# Substitutions in a minibinder against Immunity protein 53

The target was Immunity protein 53 from Paenibacillus.

Target sequence: MGTDIHCFVEQKMYRYAGLDDTGIWISIDKWTKSSWAILYSERNEEAPWVVEREDMIFKDRNYNLFAILANIRNSDQMPFISEPRGLPDDVSPEIRLQMKYGDYHSTTWFTAKELLEYNWDQVFEFEDETMDGKVFIDTVNYMECSRAFLDVVKRLVARENPSNMRLIITFDS

Starting minibinder sequence: MTEKEKEVVKEVYERAFDILEEMVEHRDSVYEFFYKHLGSPEDPPDLWWEIKEDLIKMQKDLEKLLE

Backbone model:
Amino acid sequence: MGTDIHCFVEQKMYRYAGLDDTGIWISIDKWTKSSWAILYSERNEEAPWVVEREDMIFKDRNYNLFAILANIRNSDQMPFISEPRGLPDDVSPEIRLQMKYGDYHSTTWFTAKELLEYNWDQVFEFEDETMDGKVFIDTVNYMECSRAFLDVVKRLVARENPSNMRLIITFDS
Amino acid sequence: MTEKEKEVVKEVYERAFDILEEMVEHRDSVYEFFYKHLGSPEDPPDLWWEIKEDLIKMQKDLEKLLE
């Protein structure tokens, strides 16, 4: 069984004057009524709204990326951005409700600014062995494992202040 | 755009924000009420989502107009 990443996106909206602490985080994902929740509503086992797979901003099984983002399956102890931060207190209601019903773990969040400012030019080196016991140096190139993810982040903020875009990131098993 | 026109646009922007803020604050309560009492899994609260998307787009367009 593999682990999948789930990314949700919020945009911070402000009153016109741009005053501190006047902003609210709003989910900008496309939420649709779950056909599964419609069929099994009496069981109360599924979230009533979902972001369908074709509407997800990012989906991949990239364990090096997961390790770098949140120390997920990071047995080689690669440098990472942070331990999972949990769900922010001011998260949008759609995402809060989704986390209630999902079988998720290691929930975290980052602003797009944080993600774009992280040093993705790193190369992590580690010792590995061939099947016949020869030791060699292998590497993880952070940009190579993150390029698709960072391209999504860049598109999200093409017209926006990166500090006003936030990704809520969680994992399933 | 005149100063008077800018003031009207700012007021519309603030009204749109007020509505958006109330939708975020009361969404779970209103949606659970709608789902529980209307009793139809096929009656979409999609109107709620569509209104939210329209408000966000309107505020962004108004911001561009005020630049």
């Amino acid at each position: 069984m593999g682990t999948d990443i789930h990314c949700f996106v919020e945009q911070k909206m402000y009153r016109y004057a741009g005053l501190d602490d006047t902003g609210i985080w709003i989910s900008i994902d496309k939420w649709t009524k779950s056909s599964w929740a419609i069929l099994y509503s009496e069981r109360n086992e599924e979230a009533p709204w979902v972001v369908e797979r074709e509407d997800m901003i990012f989906k991949d099984r990239n364990y090096n990326l997961f390790a770098i983002l949140a120390n997920i399956r990071n047995s080689d102890q690669m440098p990472f951005i942070s331990e999972p931060r949990g769900l922010p207190d001011d998260v949008s209601p759609e995402i809060r409700l989704q986390m209630k019903y999902g079988d998720y773990h290691s929930t975290t969040w980052f602003t797009a600014k944080e993600l774009l400012e992280y040093n993705w030019d790193q190369v992590f080196e580690f010792e590995d062995e061939t099947m016949d016991g020869k030791v060699f140096i292998d590497t993880v190139n952070y940009m190579e494992c993150s390029r698709a993810f960072l391209d999504v982040v860049k598109r999200l903020v093409a017209r926006e202040n990166p500090s006003n875009m936030r990704l809520i990131i969680t994992f399933d098993s | 755009m005149t100063e008077k026109e800018k003031e009207v646009v700012k007021e519309v922007y603030e009204r749109a924000f007020d509505i958006l803020e109330e939708m975020v604050e009361h969404r779970d309560s209103v949606y659970e009420f709608f789902y529980k009492h209307l009793g139809s899994p096929e009656d979409p609260p999609d109107l709620w989502w569509e209104i939210k998307e329209d408000l966000i787009k309107m505020q962004k367009d108004l911001e561009k107009l005020l630049e």

All structures and outcomes here were computed, with each candidate judged by a predicted interface score and none by experiment.

1. K60M, in the binder's second helix, was predicted to boost binding greatly. The starting design could not be placed reliably on the target, whereas this candidate docked with M60 against target E160. Methionine offers a flexible, uncharged surface that may suit this spot, though there were no earlier contacts to compare. This became the working design.

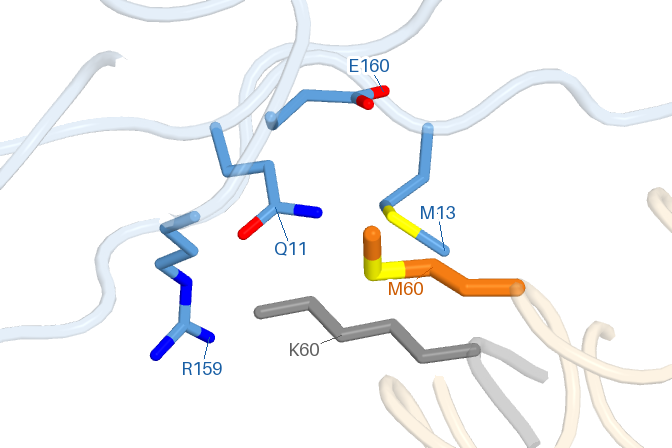
K60M near target M13, R159 and E160, with the old side chain gray, the new one orange and target residues blue. In every panel, a dashed line is a polar contact in that particular model; the text counts only contacts that most of the models share.

2. Y13E, Y31W and Q59N together came out far behind in the prediction. In the first helix, binder Y13 had hydrogen-bonded to the backbone of target Y14 and lain against Y14, Y16 and A17; glutamate made no lasting contact. Binder W31 kept target W49 but lost K33, while N59 still met target M13. Losing the Y13 ring was a plausible cause, though not an isolated one.

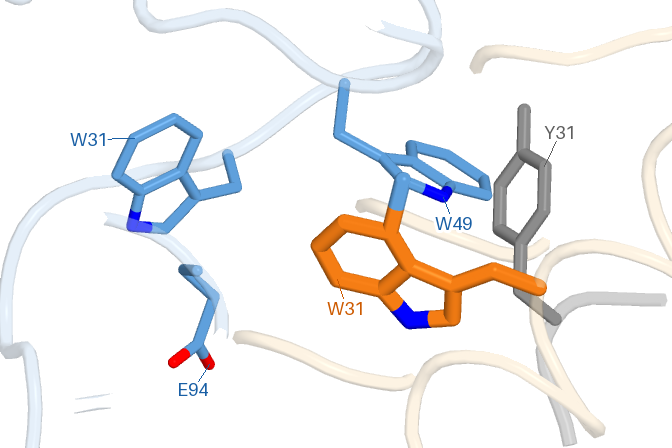
Y31W near target W31, W49 and E94, with the old binder laid onto the new pose.

3. L20S, in the first helix, was predicted to be deleterious. Leucine had rested on I26 in a target strand, but serine made no persistent contact, and binder contacts with target I28 and K30 also disappeared. A small polar side chain probably left this hydrophobic surface poorly covered.

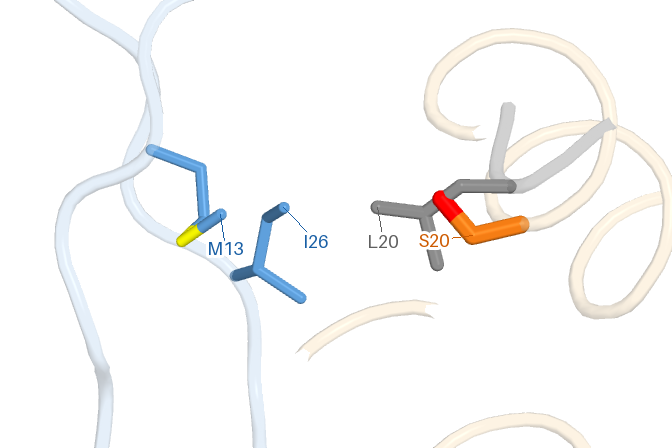
L20S beside target M13 and I26.

4. Y31F was predicted to be neutral. Phenylalanine lay against target K33 and W49 just as tyrosine had, suggesting that the ring could serve here without its hydroxyl. The working design kept Y31.

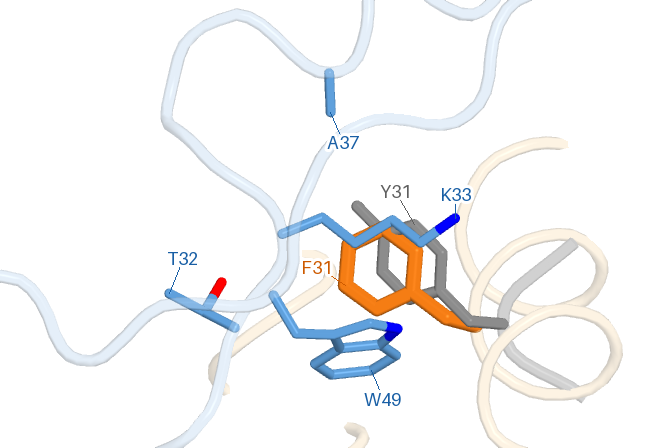
Y31F near target T32, K33 and W49.

5. E14K, D18S and I56E were predicted to destabilize the complex severely, and no reliable docking remained. Binder E14 had touched target Y16, D18 had formed a salt bridge with target R15, and I56 had rested on target M13. Removing an ion pair or putting charge against methionine could each be costly, but their effects could not be separated.

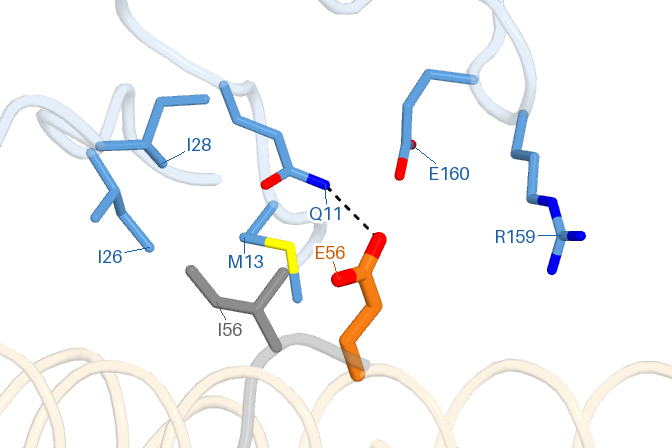
I56E near target M13, I26, I28, R159 and E160.

6. Y13F, E21M and I56M gave a candidate that was inferior by the score. Binder F13 lay along target Y14 through A17 but lacked the backbone hydrogen bond. M21 reached target I26, where glutamate had only grazed R15 and I24, and M56 added target Q11 and I28 to its M13 contact. The wider packing may not have repaid the polar losses, which included salt bridges from binder K52 to target E94 and binder E53 to target R159.

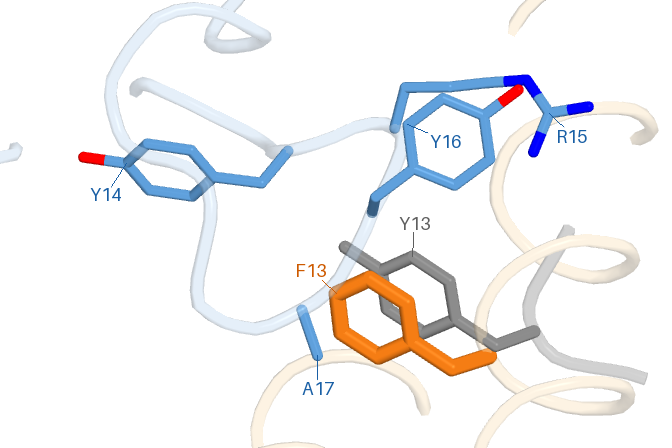
Y13F alongside target Y14, R15, Y16 and A17.

7. P45N and W49H, both in the second helix, came out ahead in the prediction. Binder N45 retained proline's contact with target T32 and added a hydrogen bond to the K33 backbone, something proline has no donor for. Binder H49 stayed against target K30 but gave up tryptophan's hydrogen bonds to the I28 and D29 backbone. The new bond may have helped, although neither substitution was tested alone. Both entered the working design.

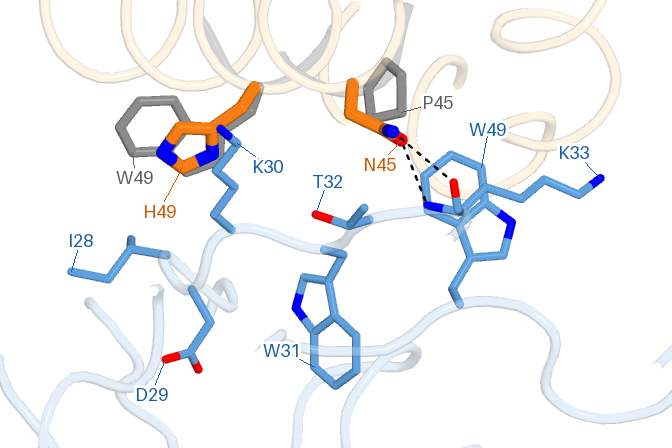
P45N and W49H along the target stretch from I28 to K33.

8. E22Y left predicted binding essentially unchanged. Neither side chain at this first-helix position engaged the target steadily, so the ring apparently had nothing to bind. The salt bridge from binder K52 to target E94 dropped out without evident cost, and E22 was retained.

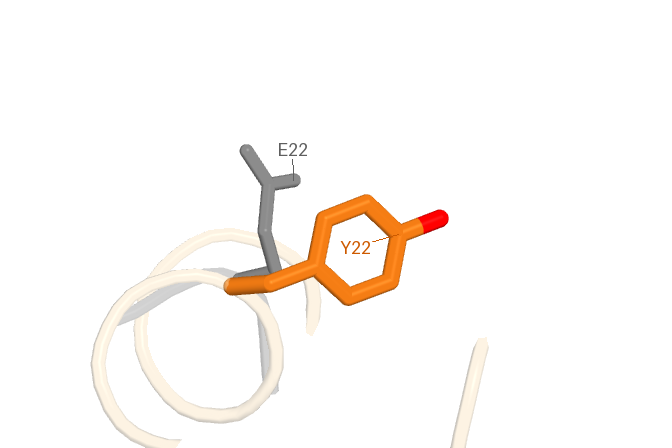
E22Y, with no target residue close enough to draw.

9. Y13F, this time alone, was predicted to diminish binding. The ring still covered target Y14, Y16 and A17 and also touched R15, but the hydrogen bond to the Y14 backbone was gone. Binder Q59 picked up a bond to that backbone without making good the loss. Since the two side chains differ only by a hydroxyl, that group appeared to matter at position 13.

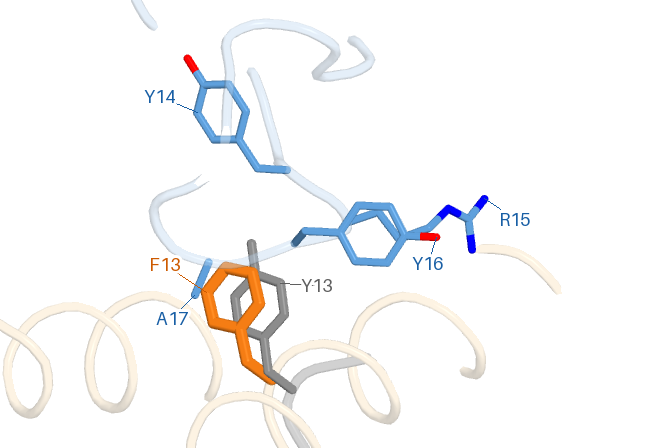
Y13F beside the target segment from Y14 to A17.

10. A16V, W48Y and E53M were predicted to be beneficial as a set. Binder M53 traded glutamate's salt bridge with target R159 for nonpolar packing on target I28. Position 16 had no stable contact before or after, and Y48 lost tryptophan's faint touch on target E94, which binder R27 now contacted. Covering I28 was a reasonable explanation, though the other substitutions may have contributed. All three were carried forward.

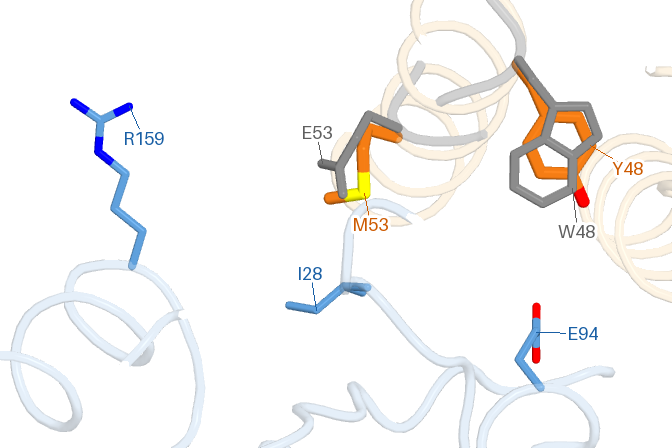
E53M and W48Y near target I28, E94 and R159.

11. E32D, Q59Y and E63K came out level with the working design in the prediction and were not kept. Binder positions 32 and 63, previously unengaged, formed salt bridges with target K33 and E160 respectively, although D32 also approached the like-charged target E46. Y59 kept glutamine's contact with target M13 and added a hydrogen bond to the Y14 backbone. Exposed ion pairs often yield little because they replace interactions with water, which may have applied here.

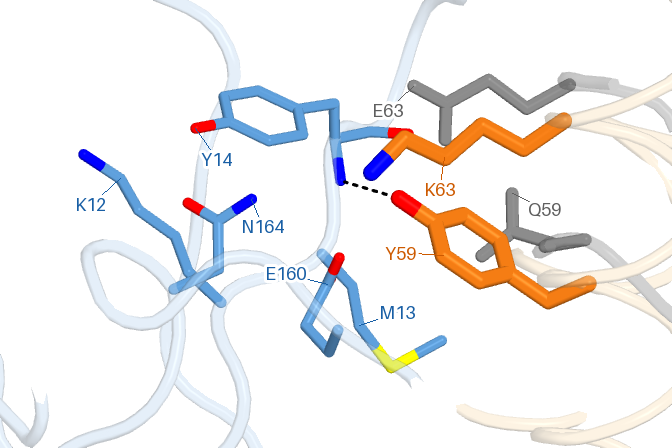
Q59Y and E63K near target M13, Y14 and E160.

12. E14A and P41L made no appreciable difference to the score and were set aside. Binder A14 touched target R15, whereas glutamate had touched Y16, and the salt bridge from binder E21 to R15 lapsed. Position 41, in the binder's loop, had no sustained contact as either residue.

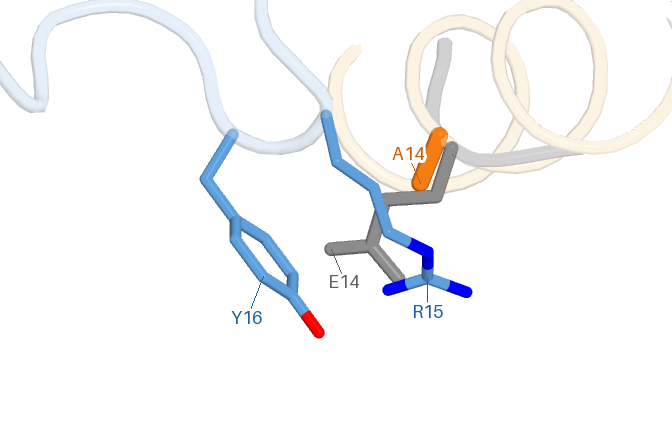
E14A next to target R15 and Y16.

13. K57S was neutral in the prediction. This second-helix position stayed out of regular contact with the target as both lysine and serine, consistent with a site outside the interface. K57 remained.

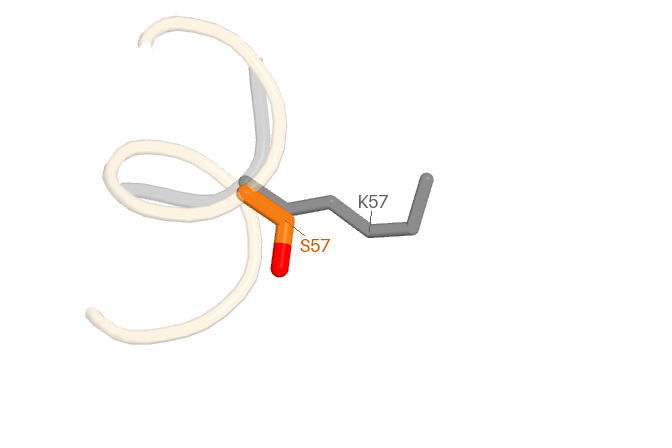
K57S, with no target residue within drawing range.

14. E14A alone was predicted neither to boost nor to diminish binding. Again the contact moved from target Y16 to R15, binder Y13 also reached R15, and binder E21 lost its salt bridge. The charge at position 14 therefore seemed dispensable, and P41L had apparently done little in candidate 12. The working design was unchanged.

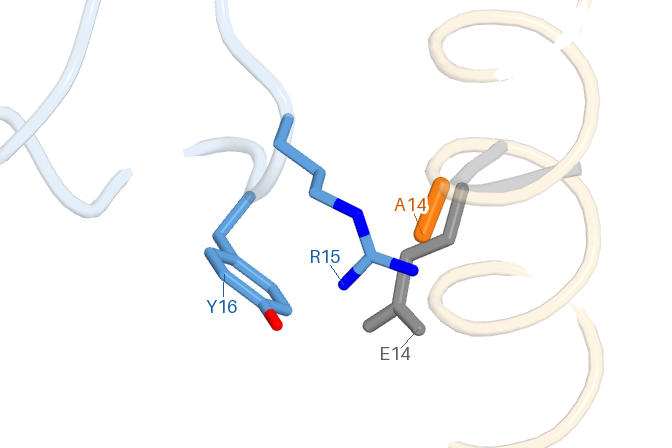
E14A on its own, with target R15 and Y16.

15. S29E, Y35K and Q59Y scored about the same as the working design and were not adopted. Binder positions 29 and 35 made no lasting contact in either form. Y59 again added its bond to the target Y14 backbone, but binder V24 and M60 lost touch with target P93 and E160 respectively, and binder E63 came near the like-charged E160. Gains and losses may have cancelled.

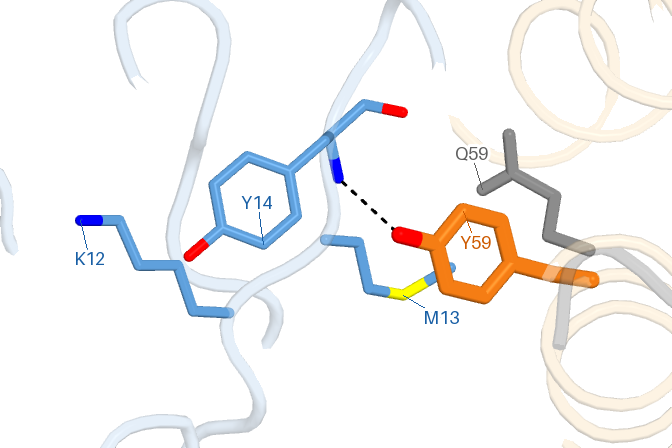
Q59Y near target K12, M13 and Y14.

16. E14D, R27K and K52R were predicted to diminish binding sharply, although each preserved charge. Binder D14 added contact with target R15 and hydrogen bonds to the Y16 and A17 backbone. K27 kept arginine's contacts with target W49 and E94 and gained a salt bridge to E94. R52 retained lysine's bonds to the target S27 backbone and E94 while also reaching I26. Binder Y13 lost target A17, but these mostly added contacts did not explain so large a drop.

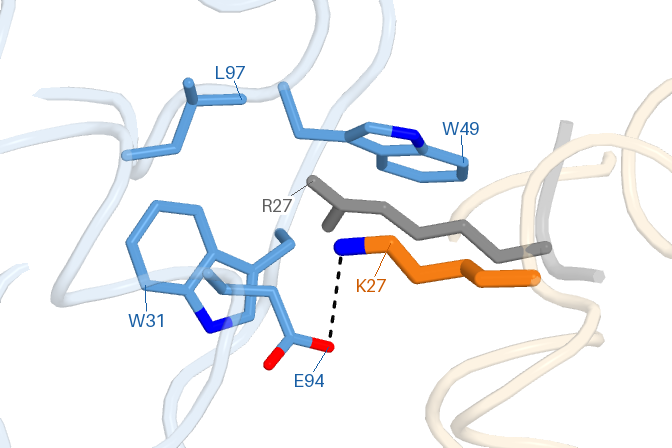
R27K near target W31, W49, E94 and L97.

17. V8I, Y35K and Q59Y were together predicted to be neutral, leaving the working design as it was. Binder positions 8 and 35 had no consistent target contact before or after. Y59 once more lay on target M13 and bonded to the Y14 backbone, yet no candidate carrying it had come out ahead.

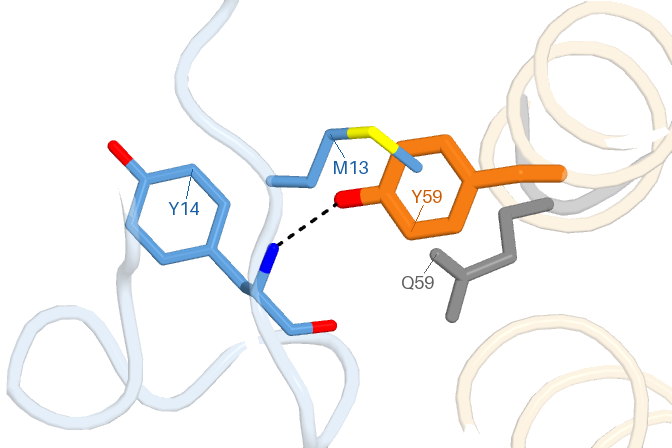
Q59Y beside target M13 and Y14.

The best design overall was candidate 10, carrying A16V, P45N, W48Y, W49H, E53M and K60M. It was far superior to the start by the score, with a confidently predicted interface.

Final sequence: MTEKEKEVVKEVYERVFDILEEMVEHRDSVYEFFYKHLGSPEDPNDLYHEIKMDLIKMQMDLEKLLE

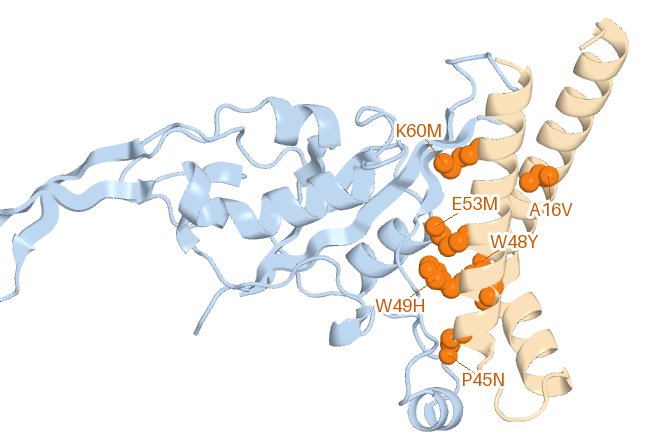
The final complex, with the target pale blue, the binder pale orange and side chains that differ from the start as orange spheres.

The predictions favored nonpolar side chains over the target's strands: binder F17, L20, I56 and M53 covered target M13, I24 and I28 between them. Methionine at binder position 60, against target E160, brought the largest gain from a single substitution. Position 13 needed tyrosine, apparently for both its ring and its hydrogen bond to the target Y14 backbone, whereas either tyrosine or phenylalanine served at position 31 against target K33 and W49.

Polar partners completed the modelled interface. Binder D18 and E21 paired with target R15, D28 with K33, D46 with K30, and K52 with E94, while N45 bonded to the target K33 backbone and H49 lay against K30. Several of these salt bridges came and went without a predicted penalty, so not every one appeared essential.

The predictions argued against serine at binder position 20 and against removing the Y13 hydroxyl. Less certainly, since these were tested only in groups, they warned against placing charge at position 56, neutralizing D18, or combining E14D, R27K and K52R. They favored preserving the nonpolar patch and the Y13 bond over simply adding contacts.